A nanobody against a Clostridioides MerR family regulator

The surface this nanobody covers, on a MerR family transcriptional regulator from an unclassified Clostridioides, is mostly helical, with hydrophobic side chains lying among charged ones.

Target sequence: MKYPMDDVSKITNISSSSIRFYEEKDLLLSISSKPSGVRYFCEEDIERLTFIKDLKNAGLSIKDIHECFHLCDMGDDTIDKRIQLFQ

Starting nanobody: EVQLVESGGGLVQPGGSLRLSCAASGFALRFAITAWFRQAPGKEREFVAESRPFAPIKYGASVVGRFTMSRDDSKNTVYLQMNSLRAEDTAVYYCAALIFIGGGKTEVYWGQGTLVTVSS

Backbone model:
């Protein structure tokens, strides 16, 4: 399912300008529609936005949040690579 | 000080159930990649389950469908619900956490383990 900006802002209680800022920081998976430029967000984007809000409330910087998301996305599908993360 | 403390191990009959807990202190589990491993006598450590943000729980092939991992952020605790237990599930079960410490660096912590014995 995909969501327009207004719906995401209402669901998360985050302003559209803040959501754009997070997108510019590569924290979201959003897709711009061309040529209209209308943005669509997936359900994972809503989860990411909620997580960003929690992490900022916990005092993490945007840089820290970016590193956290990178680590959470790191690692391929194999069990062996997941095991190596804990070595 | 970062600590992981497992609990809930014990003796259980085949076909039974047991719930393991891993209580974390010194960091927030919601920011961590957490996992369960196990080691049976004379065998190498085996992957059981992994929880990470934004992803489904990943399970080892030997336990999928029988074990369920979960997390309670309010208690800063992860759980391993073990159902339909078999003799081959007998092992010491370990909780592990990978945390990031800023600047692109990570640290890994292990609990001391909790023994699960499945025997009639």
């Amino acid at each position: 399912m995909k969501y327009p900006m207004d719906d995401v802002s209402k669901i998360t209680n985050i302003s559209s300008s803040s959501i754009r800022f997070y997108e510019e920081k590569d924290l979201l998976l959003s897709i711009s529609s061309k040529p209209s430029g209308v943005r669509y967000f997936c359900e994972e984007d809503i989860e990411r936005l909620t997580f960003i809000k929690d992490l900022k409330n916990a005092g993490l910087s945007i840089k820290d949040i970016h590193e956290c998301f990178h680590l959470c996305d790191m690692g391929d599908d194999t069990i062996d690579k997941r095991i190596q993360l804990f070595q | 000080e970062v600590q992981l403390v497992e609990s809930g191990g014990g003796l259980v009959q085949p076909g039974g159930s047991l719930r393991l807990s891993c209580a974390a202190s010194g960091f927030a589990l919601r920011f961590a990649i957490t996992a369960w491993f196990r080691q049976a006598p004379g065998k190498e450590r085996e992957f059981v389950a992994e929880s990470r943000p934004f992803a489904p729980i990943k399970y080892g092939a030997s336990v999928v469908g029988r074990f369920t991992m979960s997390r309670d952020d309010s208690k800063n605790t992860v759980y391993l619900q073990m159902n339909s237990l078999r003799a081959e599930d007998t092992a010491v079960y370990y909780c592990a956490a990978l945390i990031f410490i800023g600047g692109g660096k990570t640290e890994v912590y292990w609990g001391q383990g909790t023994l699960v014995t499945v025997s009639s």

All structures and binding outcomes here are predictions, with no affinity measurements behind them. Residues are numbered sequentially along each chain, not by an antibody scheme. Each mutant is made from, and compared with, the parent sequence, meaning the best nanobody so far.

Q: Arg52 in CDR2 hydrogen-bonds to the backbone of target Cys72 and Met74, and Val108 in CDR3 rests against target Phe86. What do Arg52Gln and Val108Phe do?

A: Predicted affinity decreases. The mutant has no reliably modelled binding position, so neither lost hydrogen bonds nor added bulk can be singled out.

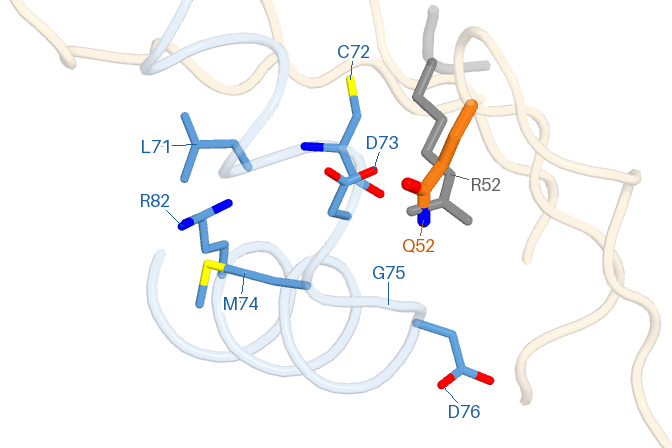
Arg52Gln near target Cys72, Met74 and Arg82, with the old side chain gray, the new one orange and target residues blue. In every panel, a dashed line is a polar contact in that particular model; only those that persist from model to model count as bonds in the text.

Q: Tyr59 in CDR2 grazes target Ile79, and Gly102 in CDR3 grazes target Asp64. How do Tyr59Met and Gly102Pro fare?

A: The pair is predicted to be advantageous and is carried forward. Pro102 lies against target Leu60, while Met59 finds no lasting partner. Binder Ile33 gains target Leu71, and binder Phe31 loses target Leu55. Proline may stiffen the loop and add hydrophobic contact, though it is not tested alone.

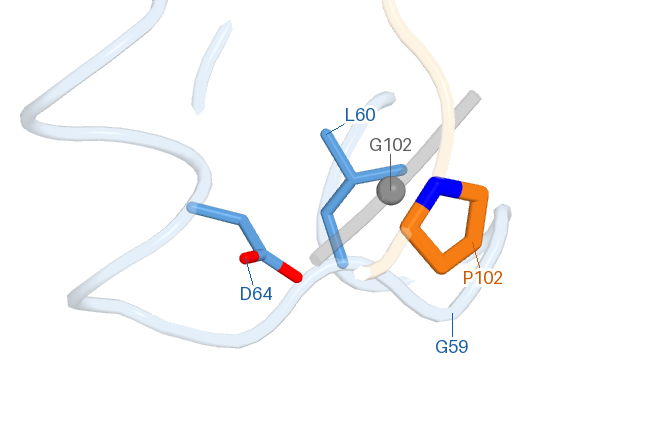
Gly102Pro beside target Gly59, Leu60 and Asp64, with the old binder laid onto the new pose.

Q: What about Val108Thr alone, next to target Phe86?

A: It is predicted to be tolerated, and the parent sequence stays. Threonine, shaped much like valine, keeps that contact and hydrogen-bonds to the backbone of target Leu85. The cost of stripping water from its hydroxyl may offset the bond.

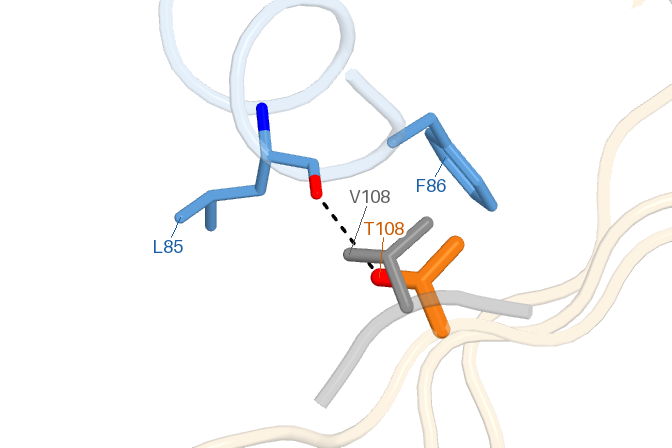
Val108Thr beside target Leu85 and Phe86.

Q: Ala96 and Val108 in CDR3 both touch target Phe86. What follows from Ala96Val with Val108Tyr?

A: This mutant is predicted to bind worse, and its placement is uncertain. Both side chains grow, so crowding around target Phe86 is plausible.

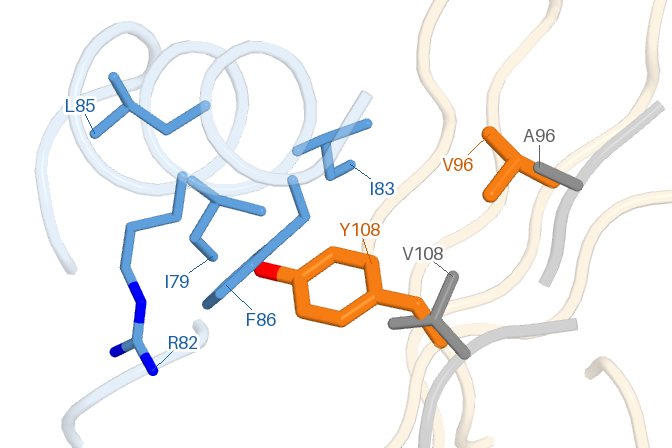
Ala96Val and Val108Tyr near target Ile83, Leu85 and Phe86.

Q: Pro53 in CDR2 contacts target Phe51 and Cys72, and Leu98 in CDR3 contacts target Leu85 and Phe86. What happens with Pro53Asp and Leu98Phe?

A: Predicted binding is greatly reduced, with no dependable model of the complex. A charge in one hydrophobic spot or a larger ring in the other could be responsible.

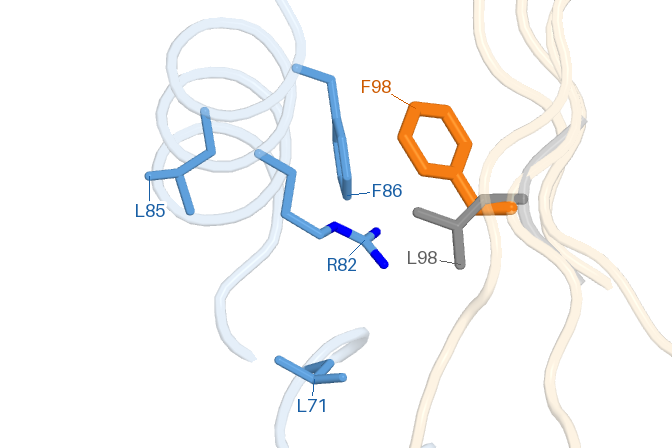
Leu98Phe near target Leu71, Leu85 and Phe86.

Q: Ile101 in CDR3 only brushes target Leu60. What does Ile101Val do?

A: It is predicted to be harmless, but is not adopted. Valine makes the same glancing contact, so the missing carbon probably contributes little.

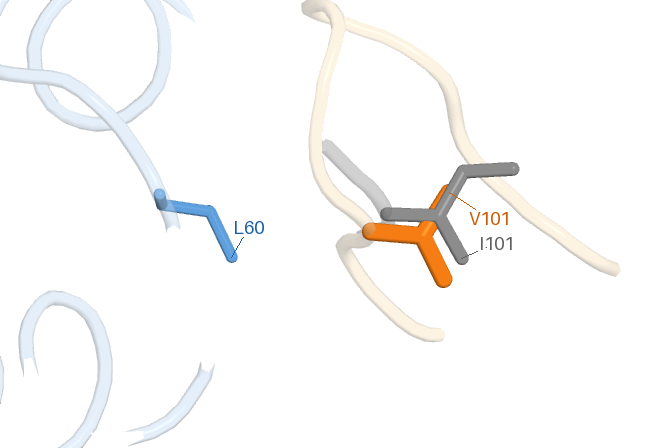
Ile101Val near target Leu60.

Q: Neither Met59 nor CDR3's Thr106 has a lasting target contact. What comes of Met59Tyr and Thr106Arg?

A: Predicted affinity increases, and this becomes the parent sequence. The restored Tyr59 grazes target Ile79, and Arg106 grazes target Leu71 and Leu85. Binder Arg52 trades its backbone hydrogen bond from target Cys72 to Leu71 and gains a salt bridge to target Asp77. Binder Phe47 replaces Arg52 against target Arg82, while binder Lys58 loses a salt bridge to target Asp76. Any benefit may come indirectly, through this rearrangement.

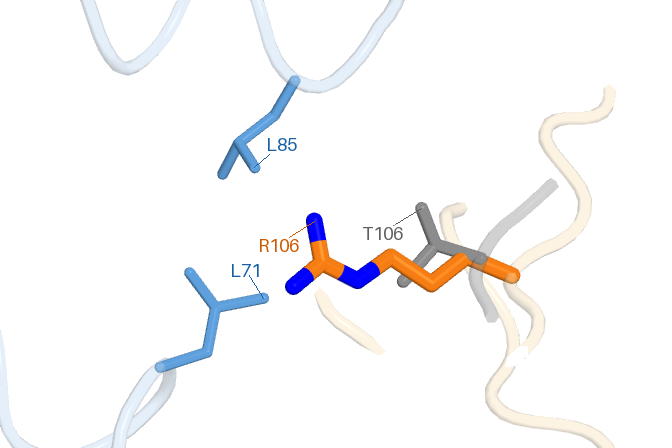
Thr106Arg near target Leu71 and Leu85.

Q: Phe31 in CDR1 lies against target Phe51 and Asp54. What is the effect of Phe31Thr?

A: Predicted binding is improved, and the mutation is kept. Threonine holds both contacts and reaches target Leu55, while binder Arg30 meets target Thr50. The smaller side chain may let CDR1 settle closer, and its hydroxyl may be a better neighbour for the aspartate.

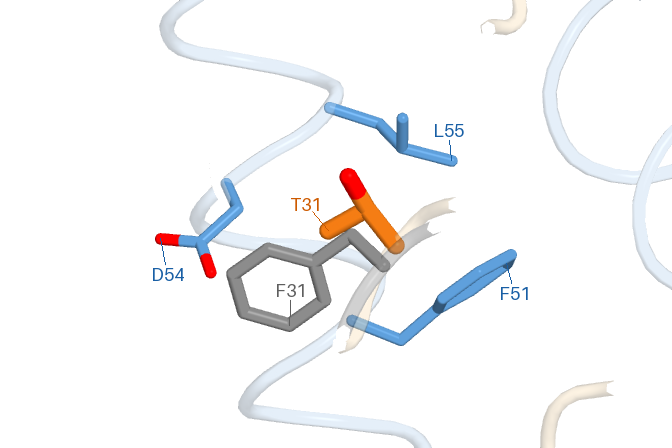
Phe31Thr beside target Phe51, Asp54 and Leu55.

Q: Phe54 in CDR2 sits among target Glu44, Glu47, Arg48, Phe51 and Phe69, and Ile101 skims target Leu60. How do Phe54Tyr and Ile101Asp fare?

A: Together they are predicted to be harmful. Tyr54 adds hydrogen bonds to target Asp73 and the Phe69 backbone, and Asp101 still skims Leu60. In CDR1, however, Arg30, Thr31 and Ile33 lose target Thr50, Phe51 and Leu71 respectively, although Ile33 gains target Cys72. The hydroxyl may shift the binder, or the new charge may be unwelcome.

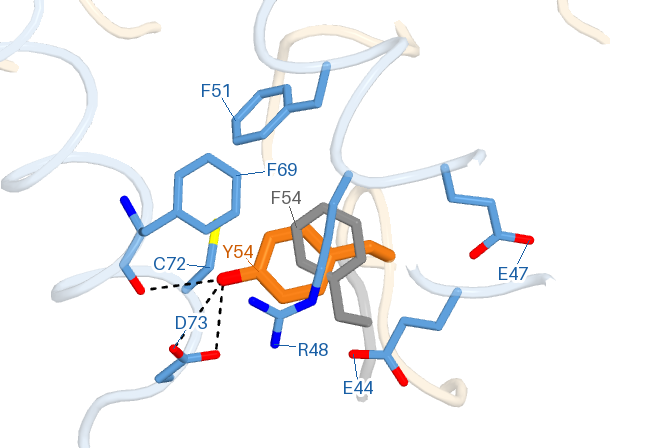
Phe54Tyr among target Glu47, Arg48, Phe51, Phe69 and Asp73.

Q: Ala55 in CDR2 lightly touches target Cys72, as Ile101 does target Leu60. What about Ala55Asn with Ile101Val?

A: Predicted binding is essentially unchanged, so the parent sequence stands. Asn55 hydrogen-bonds to the Cys72 backbone, and Val101 stays peripheral. A bond at the rim may merely replace one with water.

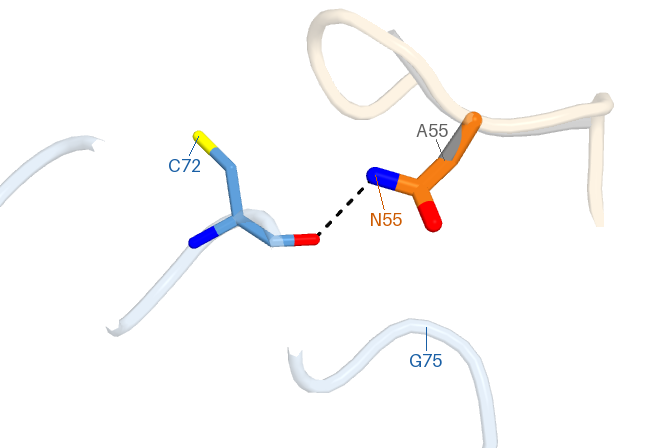
Ala55Asn near target Cys72 and Gly75.

Q: In CDR3, Phe100 covers target Cys68, Leu71 and Cys72, and the Gly104 backbone hydrogen-bonds to target Asp64. What do Phe100Thr and Gly104Ala do?

A: They are predicted to be very damaging. Thr100 touches target Leu60 and Cys68 but gives up Leu71 and Cys72. Ala104 keeps the hydrogen bond and meets target Glu67. Binder Arg52 also loses its salt bridge to target Asp77. Threonine probably underfills the hydrophobic patch, though alanine could also strain the loop.

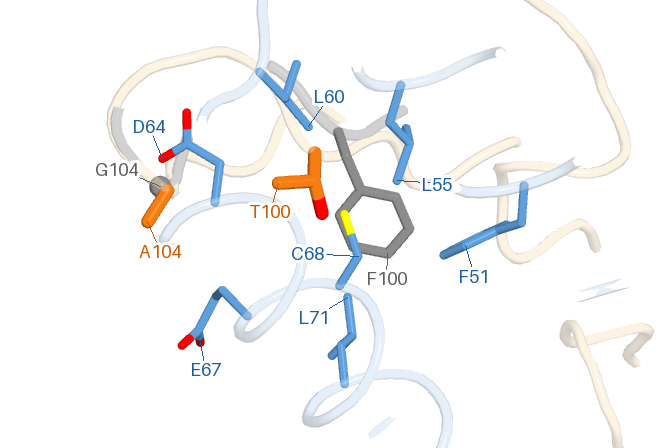
Phe100Thr and Gly104Ala near target Leu60, Asp64, Glu67, Cys68 and Leu71.

Q: In CDR1, Ala28 grazes target Asp54, while Arg30 forms a salt bridge with it and touches target Thr50. What follows from Ala28Asn and Arg30His?

A: The pair is predicted to be tolerated, and is not kept. Asn28 remains marginal, while His30 contacts both target residues and hydrogen-bonds to Asp54. That bond apparently substitutes for the salt bridge.

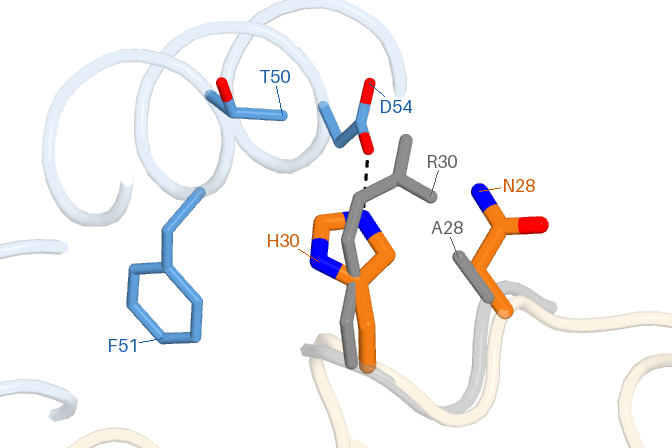
Ala28Asn and Arg30His near target Thr50, Phe51 and Asp54.

Q: Ile33 in CDR1 touches target Leu71 and Phe86, and Ile101 is just within reach of target Leu60. What happens with Ile33Trp and Ile101Asp?

A: The mutant is predicted to bind far worse. Trp33 contacts target Leu71, Cys72 and Leu85 but leaves Phe86, and Asp101 remains peripheral. Binder Phe100 loses target Cys72, and binder Arg52 its hydrogen bond to target Leu71. Tryptophan may displace its neighbours, but Ile101Asp, never tried alone, could share the blame.

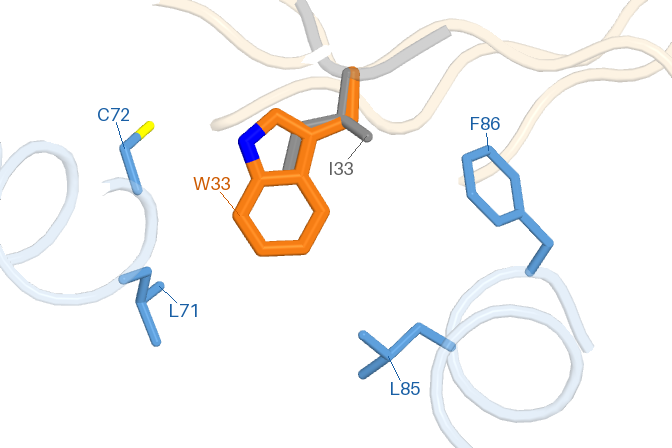
Ile33Trp among target Leu71, Cys72, Leu85 and Phe86.

Q: Leu98 spans target Leu85 and Phe86, and the backbone of Gly103, also in CDR3, hydrogen-bonds to target Asp64. How do Leu98Pro and Gly103Ser fare?

A: Predicted affinity decreases sharply. Pro98 retains only Phe86, Ser103 has no stable contact, and binder Phe100 swaps target Cys72 for Glu67. Both mutations restrict the backbone, so either could distort CDR3.

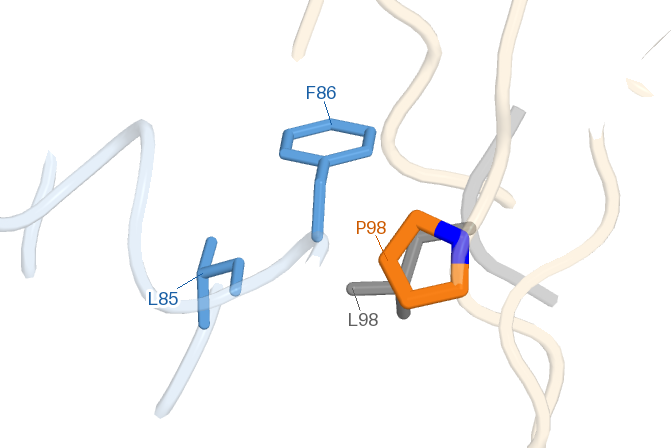
Leu98Pro beside target Leu85 and Phe86.

Q: Ala35 in CDR1 meets target Phe86, and Pro102 rests on target Gly59 and Leu60. What comes of Ala35Phe with Pro102Val?

A: They are predicted to be very harmful. Val102 keeps proline's contacts, but Phe35 lies against target Ile79 and Ile83 instead of Phe86. Binder Ile33 also loses Phe86, and binder Glu50 approaches the like-charged target Asp76. The ring probably overfills this spot, though losing proline's rigidity may contribute.

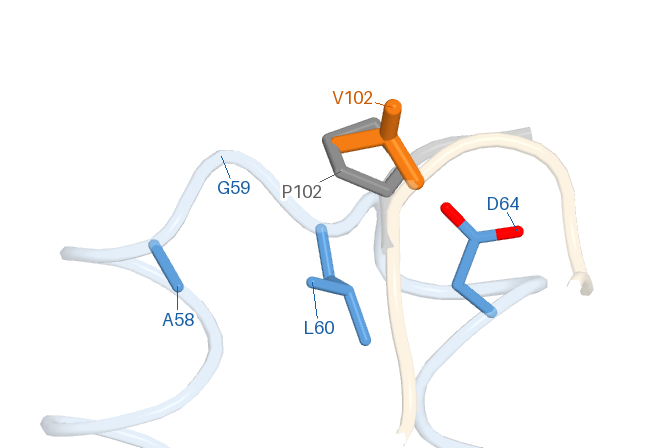
Pro102Val near target Ala58, Gly59 and Leu60.

Q: Tyr59 makes only slight contact with target Ile79. What does Tyr59Ala do?

A: It is predicted to be harmless, and the parent sequence is retained. Alanine makes a similarly faint contact, suggesting that the ring matters little.

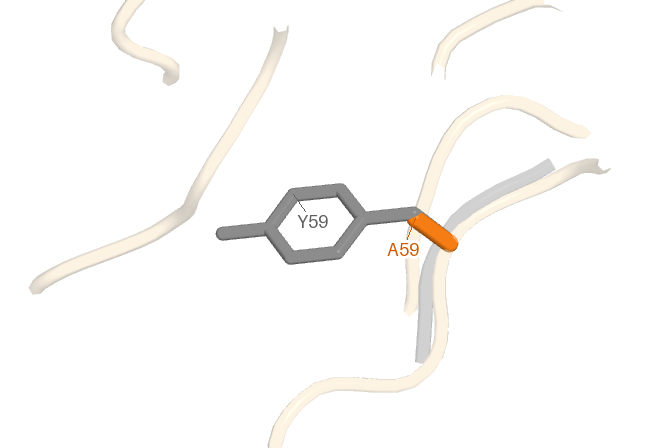
Tyr59Ala, with no target residue close enough to be drawn.

The best design overall carries Phe31Thr, Gly102Pro and Thr106Arg. It is predicted to bind far better than the starting nanobody, with moderate confidence in the modelled interface.

Final nanobody: EVQLVESGGGLVQPGGSLRLSCAASGFALRTAITAWFRQAPGKEREFVAESRPFAPIKYGASVVGRFTMSRDDSKNTVYLQMNSLRAEDTAVYYCAALIFIPGGKREVYWGQGTLVTVSS

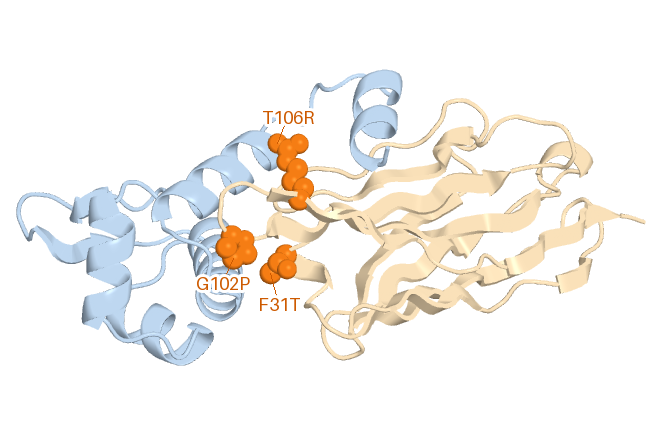
The final complex, with the target pale blue, the binder pale orange and side chains that differ from the start as orange spheres.

For this target, the predictions favor a close hydrophobic fit around its Phe86, supplied by binder Ile33, Ala35, Phe37, Ala96, Leu98, Val108 and Trp110. They also favor binder Phe100 over target Cys68, Leu71 and Cys72, binder Pro53 and Phe54 against target Phe51, a small threonine at binder position 31, and binder Pro102 on target Leu60.

Among polar contacts, the favored design pairs binder Glu50 with target Arg82, binder Arg52 with target Asp77 and nearby backbone, and the backbone of binder Gly103 and Gly104 with target Asp64. Binder position 30 appears to accept either arginine or histidine opposite target Asp54, while position 59 seems permissive.

The predictions argue against larger side chains around target Phe86, a small one at binder position 100, aspartate at 53 or 101, and proline at 98, although each of these warnings comes from paired mutations. Extra hydrogen bonds from binder positions 54, 55 and 108 bring no predicted gain in the mutants that make them.